Interviewer: The target is an ArsR family transcriptional regulator from Methanomassiliicoccales: MDARSISRVMNDDYCARMLVWAMEAPRTVAEMSNSLGIPISACYNRVHLLEGLDLMECVERRRSPSGKFIMVYSSRIRKATIFVDRGAMRVRLELNDGKVEDLPLLDADELL

The starting antibody Fv, with heavy (HC) and light (LC) chains each numbered sequentially, is: VH: DVQLQESGPSLVKPSQTLSLTCSVTGDSVAITKWSWIRKFPGNRLEYMGYVDDSGSTFYNPSLKSRISITRDTSKNQYYLDLNSVTTEDTATYYCANEGLQYWGQGTLVTVSA VL: DIVLTQSPATLSVTPGNSVSLSCRASQSIDFALHWYQQKSHESPRLLIKYIFIRLSGIPSRFRGRGRGTRFRLSINSVETEDFGMYFCQQSENDLLTFGGGTKLEIK

Computed backbone of the complex, before any changes:
Amino acid sequence: MDARSISRVMNDDYCARMLVWAMEAPRTVAEMSNSLGIPISACYNRVHLLEGLDLMECVERRRSPSGKFIMVYSSRIRKATIFVDRGAMRVRLELNDGKVEDLPLLDADELL
Amino acid sequence: DVQLQESGPSLVKPSQTLSLTCSVTGDSVAITKWSWIRKFPGNRLEYMGYVDDSGSTFYNPSLKSRISITRDTSKNQYYLDLNSVTTEDTATYYCANEGLQYWGQGTLVTVSA
Amino acid sequence: DIVLTQSPATLSVTPGNSVSLSCRASQSIDFALHWYQQKSHESPRLLIKYIFIRLSGIPSRFRGRGRGTRFRLSINSVETEDFGMYFCQQSENDLLTFGGGTKLEIK
Repeated sequence: MDARSISRVMNDDYCARMLVWAMEAPRTVAEMSNSLGIPISACYNRVHLLEGLDLMECVERRRSPSGKFIMVYSSRIRKATIFVDRGAMRVRLELNDGKVEDLPLLDADELL
Repeated sequence: DVQLQESGPSLVKPSQTLSLTCSVTGDSVAITKWSWIRKFPGNRLEYMGYVDDSGSTFYNPSLKSRISITRDTSKNQYYLDLNSVTTEDTATYYCANEGLQYWGQGTLVTVSA
Repeated sequence: DIVLTQSPATLSVTPGNSVSLSCRASQSIDFALHWYQQKSHESPRLLIKYIFIRLSGIPSRFRGRGRGTRFRLSINSVETEDFGMYFCQQSENDLLTFGGGTKLEIK
């Protein structure tokens, strides 16, 4: 995981809120959308992004009445700390498996 | 290790039905979405559609009256039928998994009298 | 249909130099933009999904960036194996669409 990837996530309001919401309990995409007031398509895009960054994981598959699989996701973040060190913003991530990442936090202008 | 392979005729006459098979190993066609894509001469890629885990389909509206995508979960295969072909359907046809990460090698189908 | 416009159509570069390929969407596609490489007589190869996530085995010289409607693929210090076609693809809805491609060729 690199500074650009984590900064992109931390600077996206929807990603941050979804990560926090899924820390309490596993959530479906529909539950995230309804509970957080985020459009369903934006939730799907962000779940796939967060899975690709290994920050969210599918922990259960349910079969719906229509026969489709409904994926249930949990945040892999145990603790996140945003702090200033030597004049720069940083983020420290503790993951559920005990891994720790300490990375600079780039602002939105630096990402584009 | 997901592998996909297209098979079927390389030459089809106008007005006939183009029929292709995708054989899948390393994953189940019963579980996720399985797609067909084609590449025309001149490097234009066109998404044709998919069959999903419930057996439901999505078709590109430009093909909707002519296309059928089906599957046989016991053989771990899925199929493309394209009716009433013309020379404009000459392309390399690919099958691909969900997310279009794994593709078959592609099969060139020429539509010619 | 969501139209993806790639530019330039052809990009000539000397190995060792860096390039940036452009993809523009006709409407916002959020994070749902992916990049493929296709060499002659090969199938498309997914390089980067969701703007900036490199797939396993993709060299770090490939980097994606962008937001909403404007996206770029950067290749730092182009190597001889990088020459070929590059396509962007969107998955915002079920009707997936591809860009017209950029041919990366030796100068």

Designer: Every structure and effect here comes from prediction, not measurement.

Interviewer: Does glutamine in place of HC Asp52, with valine in place of LC Tyr50, help or harm binding?

Designer: It harms predicted binding badly. Asp52 forms a salt bridge with target Lys68, and Tyr50 rests against target His48 and Leu49. Glutamine lacks the charge and valine the reach, but with no reliable pose for the mutant, I can't separate their effects.

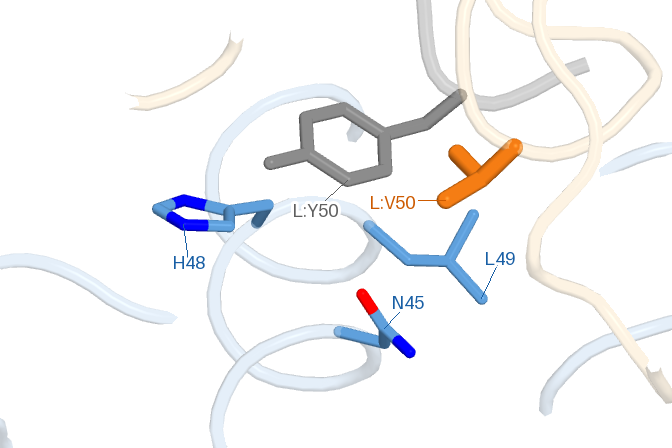
Valine in place of LC Tyr50 near target Asn45, His48 and Leu49, with old side chains gray, new ones orange and target residues blue. Throughout, dashed lines are the polar contacts of just the one model drawn; a bond that most other predictions lack is treated as absent in the text.

Interviewer: With tryptophan in place of HC Ile31 and leucine in place of LC Ile53, is binding better or worse than the baseline's?

Designer: About the same, by prediction. Ile31 grazes target Arg61 and Phe69, while tryptophan settles against Phe69. Leucine, similar in size to isoleucine, keeps the contacts with target Leu49, Gly52 and Leu53. The starting design remains the baseline.

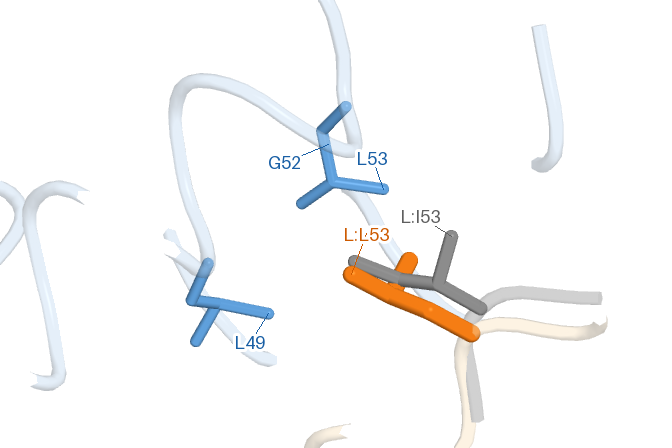
Leucine in place of LC Ile53 beside target Leu49, Gly52 and Leu53.

Interviewer: Does valine in place of LC Ile29, with tyrosine in place of LC Glu92, improve binding?

Designer: No, predicted binding is on a par. Neither residue at 29 touches the target steadily. Tyrosine only brushes target Asn45, where Glu92 makes a hydrogen bond, so that bond seems dispensable here.

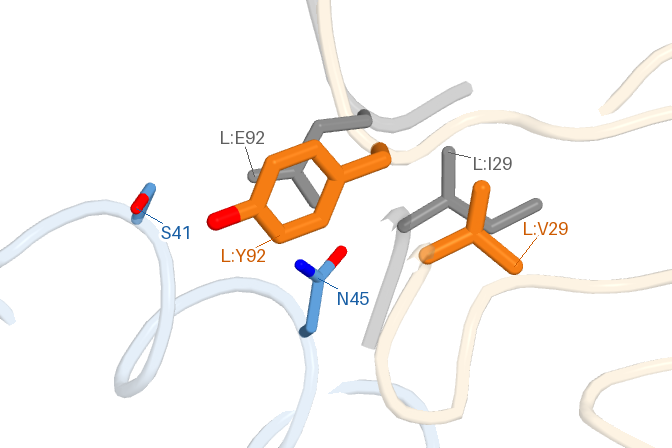
Tyrosine in place of LC Glu92 and valine in place of LC Ile29, with target Ser41 and Asn45.

Interviewer: How is binding affected by tyrosine in place of LC Asp30 and proline in place of LC Phe52?

Designer: Very negatively, in the prediction. Asp30 pairs with target Arg46, and Phe52 lies against target Ser5, Arg8, Leu49 and Leu53. No dependable pose emerges. The lost charge, the lost aromatic ring or proline's backbone constraint could each be responsible.

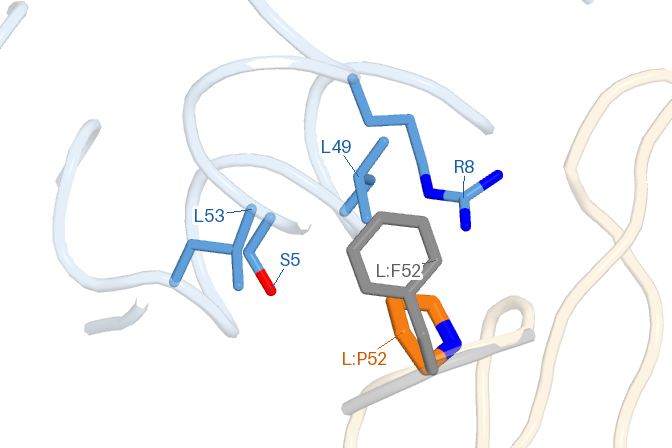
Proline in place of LC Phe52 near target Ser5, Arg8, Leu49 and Leu53.

Interviewer: What do you expect from aspartate in place of HC Ser56 and tryptophan in place of LC Phe31?

Designer: Likely comparable binding. Ser56 hardly reaches target Lys68, whereas aspartate forms a salt bridge with it, and HC Ser54 gains a hydrogen bond there. Tryptophan keeps phenylalanine's contacts with target Asp12, Arg46 and Leu49 and adds Arg8. The extra contacts bring no clear gain, so neither substitution stays.

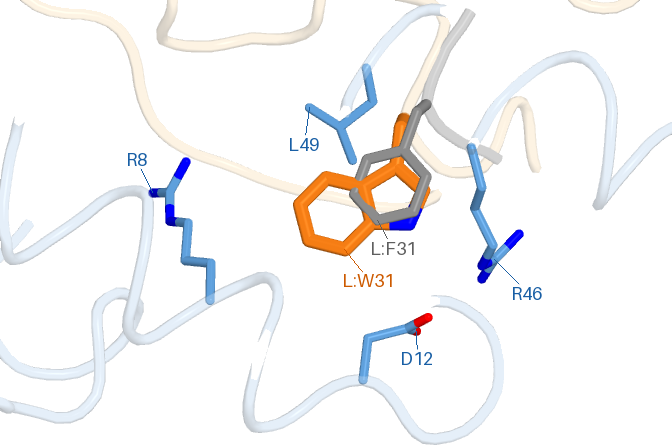
Tryptophan in place of LC Phe31 among target Arg8, Asp12, Arg46 and Leu49.

Interviewer: Does glutamine in place of HC Asp52 help or harm when paired with tyrosine in place of LC Ile53?

Designer: The pair harms predicted binding severely, leaving no trustworthy pose. The charge facing target Lys68 is gone again, and tyrosine may be too bulky for isoleucine's spot against the target helix at Gly52. Either could explain it.

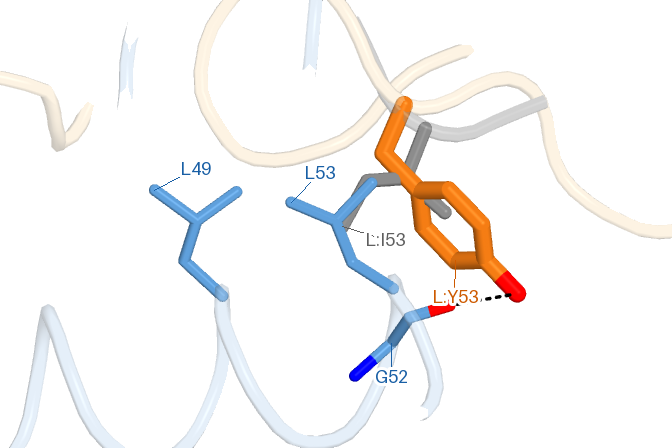
Tyrosine in place of LC Ile53 near target Leu49, Gly52 and Leu53.

Interviewer: Is a mutant with asparagine in place of LC Phe31 and phenylalanine in place of LC Ile53 better or worse?

Designer: Far worse, as modelled, and its pose is uncertain. Asparagine removes the ring covering target Asp12, Arg46 and Leu49, while phenylalanine may crowd the helix that Ile53 rests on.

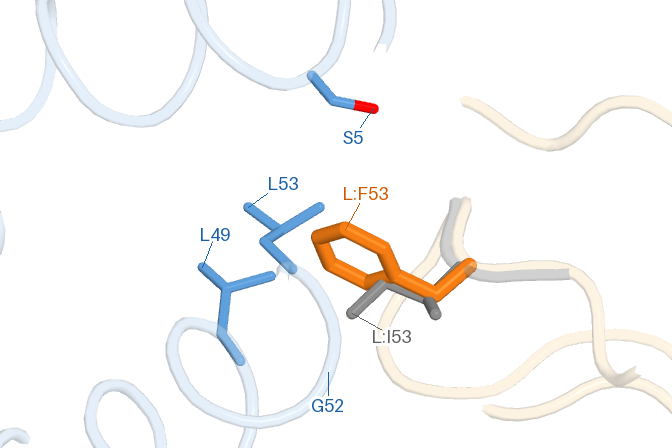
Phenylalanine in place of LC Ile53, laid onto the earlier design's pose, with target Ser5, Leu49, Gly52 and Leu53.

Interviewer: Does asparagine in place of LC Phe31, with valine in place of LC Ile53, improve on the baseline?

Designer: No, predicted binding declines, though less steeply. Asparagine trades the ring's packing for a hydrogen bond to target Asn45, and valine keeps isoleucine's contacts. LC Arg54 gains a salt bridge with target Asp2, but LC Phe52 loses target Leu53. Only position 53 differs from the previous mutant, so valine appears to fit better than phenylalanine.

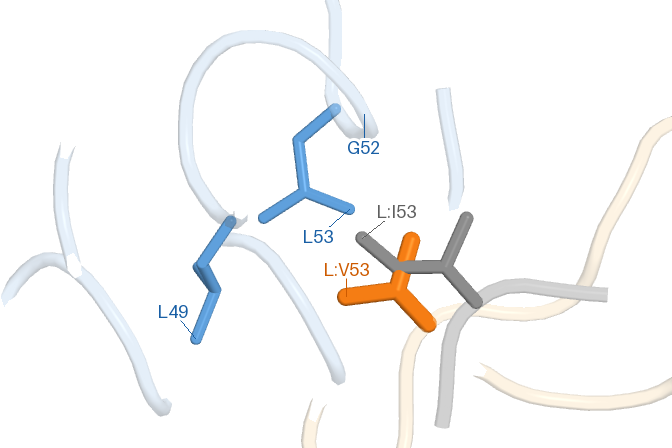
Valine in place of LC Ile53 beside target Leu49, Gly52 and Leu53.

Interviewer: How do tyrosine in place of LC Phe31 and aspartate in place of LC Glu92 affect binding?

Designer: Positively, by prediction, and this becomes the baseline. Tyrosine keeps the ring's packing and adds a hydrogen bond to target Asp12, a natural partner for a hydroxyl. The shorter Asp92 still bonds to target Asn45, and LC Asp30 now does too. Either substitution may contribute.

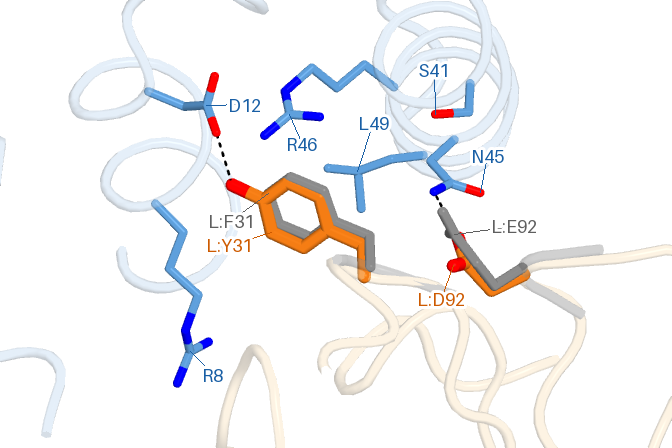
Tyrosine in place of LC Phe31 and aspartate in place of LC Glu92, with target Arg8, Asp12, Ser41, Asn45, Arg46 and Leu49.

Interviewer: What is the expected outcome of phenylalanine in place of LC Tyr31 and valine in place of LC Tyr50?

Designer: Likely much impaired, with no credible pose. Phenylalanine cannot hydrogen-bond to target Asp12, but the starting design manages without that. I therefore suspect the loss of Tyr50's ring against target His48 and Leu49.

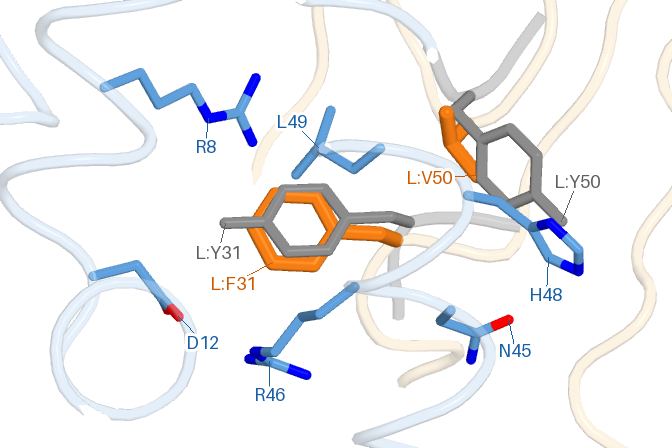
Phenylalanine in place of LC Tyr31 and valine in place of LC Tyr50, with target Arg8, Asp12, Asn45, Arg46, His48 and Leu49.

Interviewer: Do tyrosine in place of LC Asp30 and glycine in place of LC Asp92 help or harm?

Designer: They harm predicted binding greatly, and the pose is unresolved. Both aspartates hydrogen-bond to target Asn45, and Asp30 also pairs with target Arg46. Position 92 tolerates tyrosine in an earlier mutant, so Asp30 seems the costlier loss, though glycine could also loosen its loop.

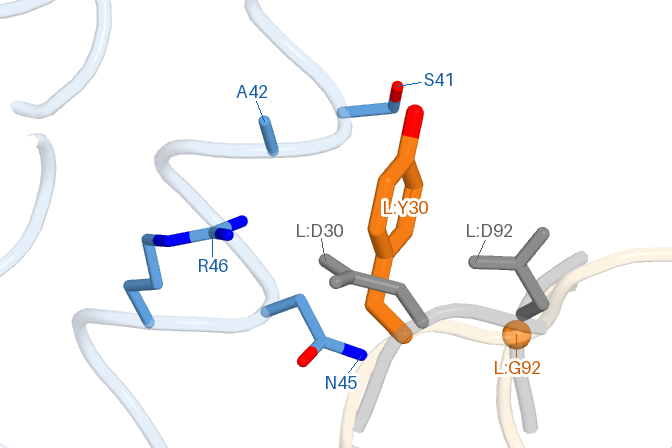
Tyrosine in place of LC Asp30 and glycine in place of LC Asp92, with target Ser41, Ala42, Asn45 and Arg46.

Interviewer: With serine in place of HC Asp53 and phenylalanine in place of HC Gly99, is binding better or worse?

Designer: Better, as computed, so both carry forward. Serine gives up aspartate's packing against target Lys68 but stays against Phe69, keeping the hydrogen bond to its backbone. Gly99 in CDR-H3 makes no steady contact, whereas phenylalanine reaches target His48. HC Ile31 also settles against target Arg61. The added ring plausibly helps, but its effect isn't isolated.

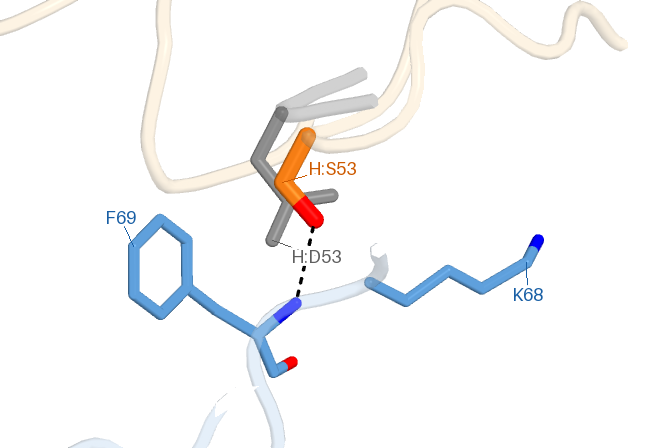
Serine in place of HC Asp53 beside target Lys68 and Phe69.

Interviewer: Does serine in place of HC Ala30, with valine in place of LC Ile53, improve binding?

Designer: Yes, predicted binding improves, making this the baseline. Ala30 skims target Phe69, and serine skims Arg63 as well. Valine keeps target Gly52 and Leu53 but lets go of Leu49, while HC Ser54 gains a hydrogen bond to target Lys68. These small shifts don't clearly explain the gain.

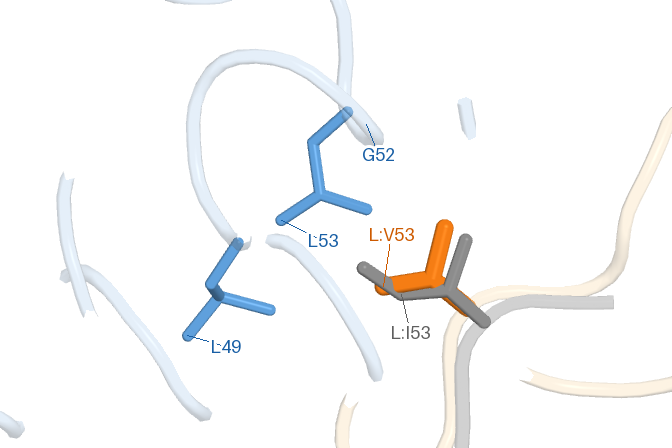
Valine in place of LC Ile53 with target Leu49, Gly52 and Leu53.

Interviewer: How is binding affected by phenylalanine in place of LC Tyr31 and serine in place of LC Phe52?

Designer: Very negatively, the prediction says. Phenylalanine preserves the packing at 31 and adds target Arg8, but loses the bond to Asp12. Serine hydrogen-bonds to target Ser5 and Arg8 yet abandons Leu49 and Leu53, and HC Ser54 loses its hold on target Gly67 and Lys68. Polar bonds probably can't replace a ring covering those leucines.

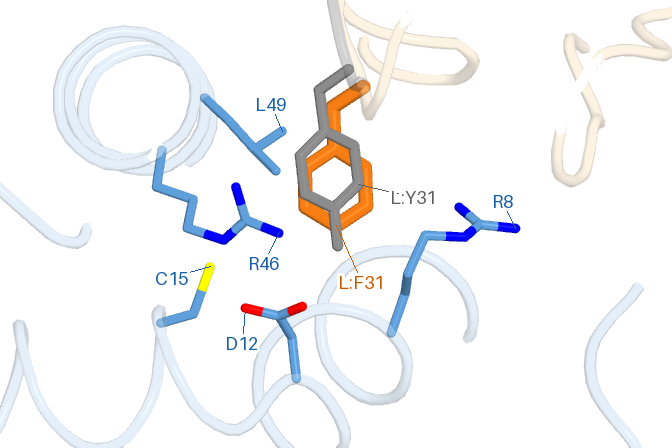
Phenylalanine in place of LC Tyr31 with target Arg8, Asp12, Cys15, Arg46 and Leu49.

Interviewer: What do you expect from tyrosine in place of HC Ile31 and glutamine in place of LC Tyr50?

Designer: Likely far weaker binding. Tyrosine keeps isoleucine's contacts with target Arg61 and Phe69. Glutamine still meets target His48 and Leu49 but loses Asn45. Since HC position 31 tolerates tryptophan earlier, I suspect glutamine, a flexible, polar stand-in for a flat ring.

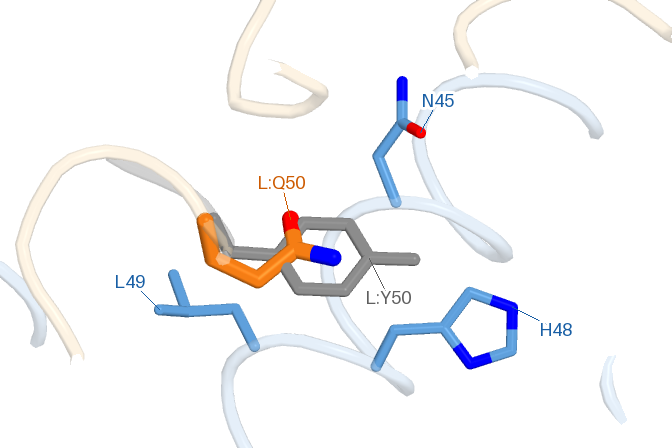
Glutamine in place of LC Tyr50 near target Asn45, His48 and Leu49.

Interviewer: Do tyrosine in place of HC Asp52 and leucine in place of HC Phe99 help or harm?

Designer: They harm predicted binding badly. Tyrosine lies against target Lys68 but cannot form the salt bridge, and leucine loses steady contact with target His48. HC Ser54 again slips from target Gly67 and Lys68. Both substitutions may share the cost.

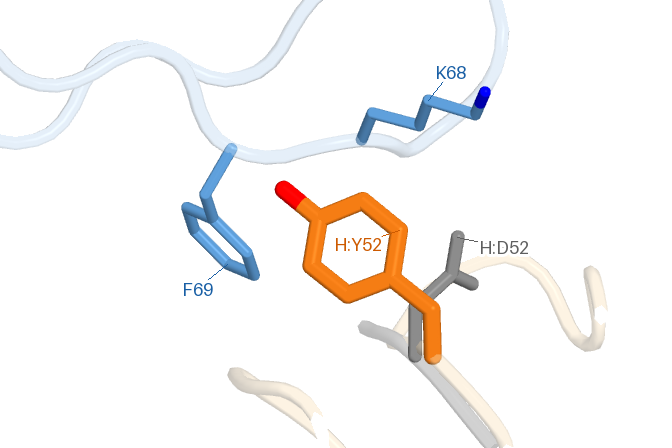
Tyrosine in place of HC Asp52 near target Lys68 and Phe69.

Interviewer: Which design is best overall?

Designer: The one carrying HC Ser30, Ser53 and Phe99 with LC Tyr31, Val53 and Asp92. It has a confidently modelled interface and is predicted to bind far better than the start: VH: DVQLQESGPSLVKPSQTLSLTCSVTGDSVSITKWSWIRKFPGNRLEYMGYVDSSGSTFYNPSLKSRISITRDTSKNQYYLDLNSVTTEDTATYYCANEFLQYWGQGTLVTVSA VL: DIVLTQSPATLSVTPGNSVSLSCRASQSIDYALHWYQQKSHESPRLLIKYIFVRLSGIPSRFRGRGRGTRFRLSINSVETEDFGMYFCQQSDNDLLTFGGGTKLEIK

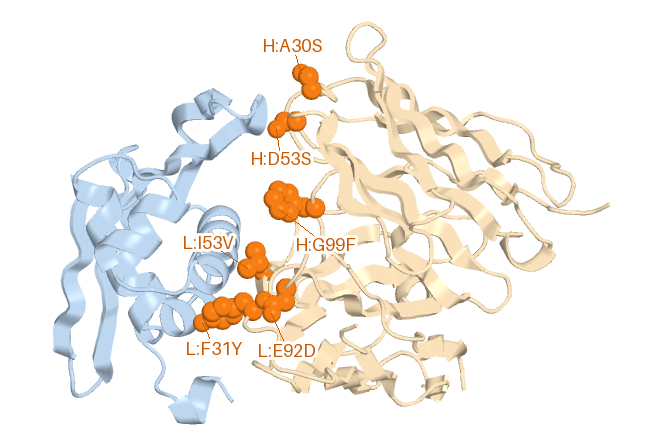
The final complex, with the target pale blue, the binder pale orange and side chains that differ from the start as orange spheres.

Interviewer: What does this target want from a binder?

Designer: The predictions favor aromatic rings around the target helix bearing His48 and Leu49: LC Tyr31, Tyr50 and Phe52, plus HC Phe99. Tyr31 also offers a hydroxyl to target Asp12. They favor acids facing the target's positive charges, HC Asp52 at Lys68 and LC Asp30 at Arg46. Small polar residues suit HC 53 and 54, along the target strand from Gly67 to Phe69, and a compact aliphatic residue suits LC 53.

They disfavor neutralizing those acids, swapping the rings for smaller or nonaromatic side chains, or putting a ring at LC 53. Because the substitutions come in pairs, these preferences are inferences, best supported where different mutants agree.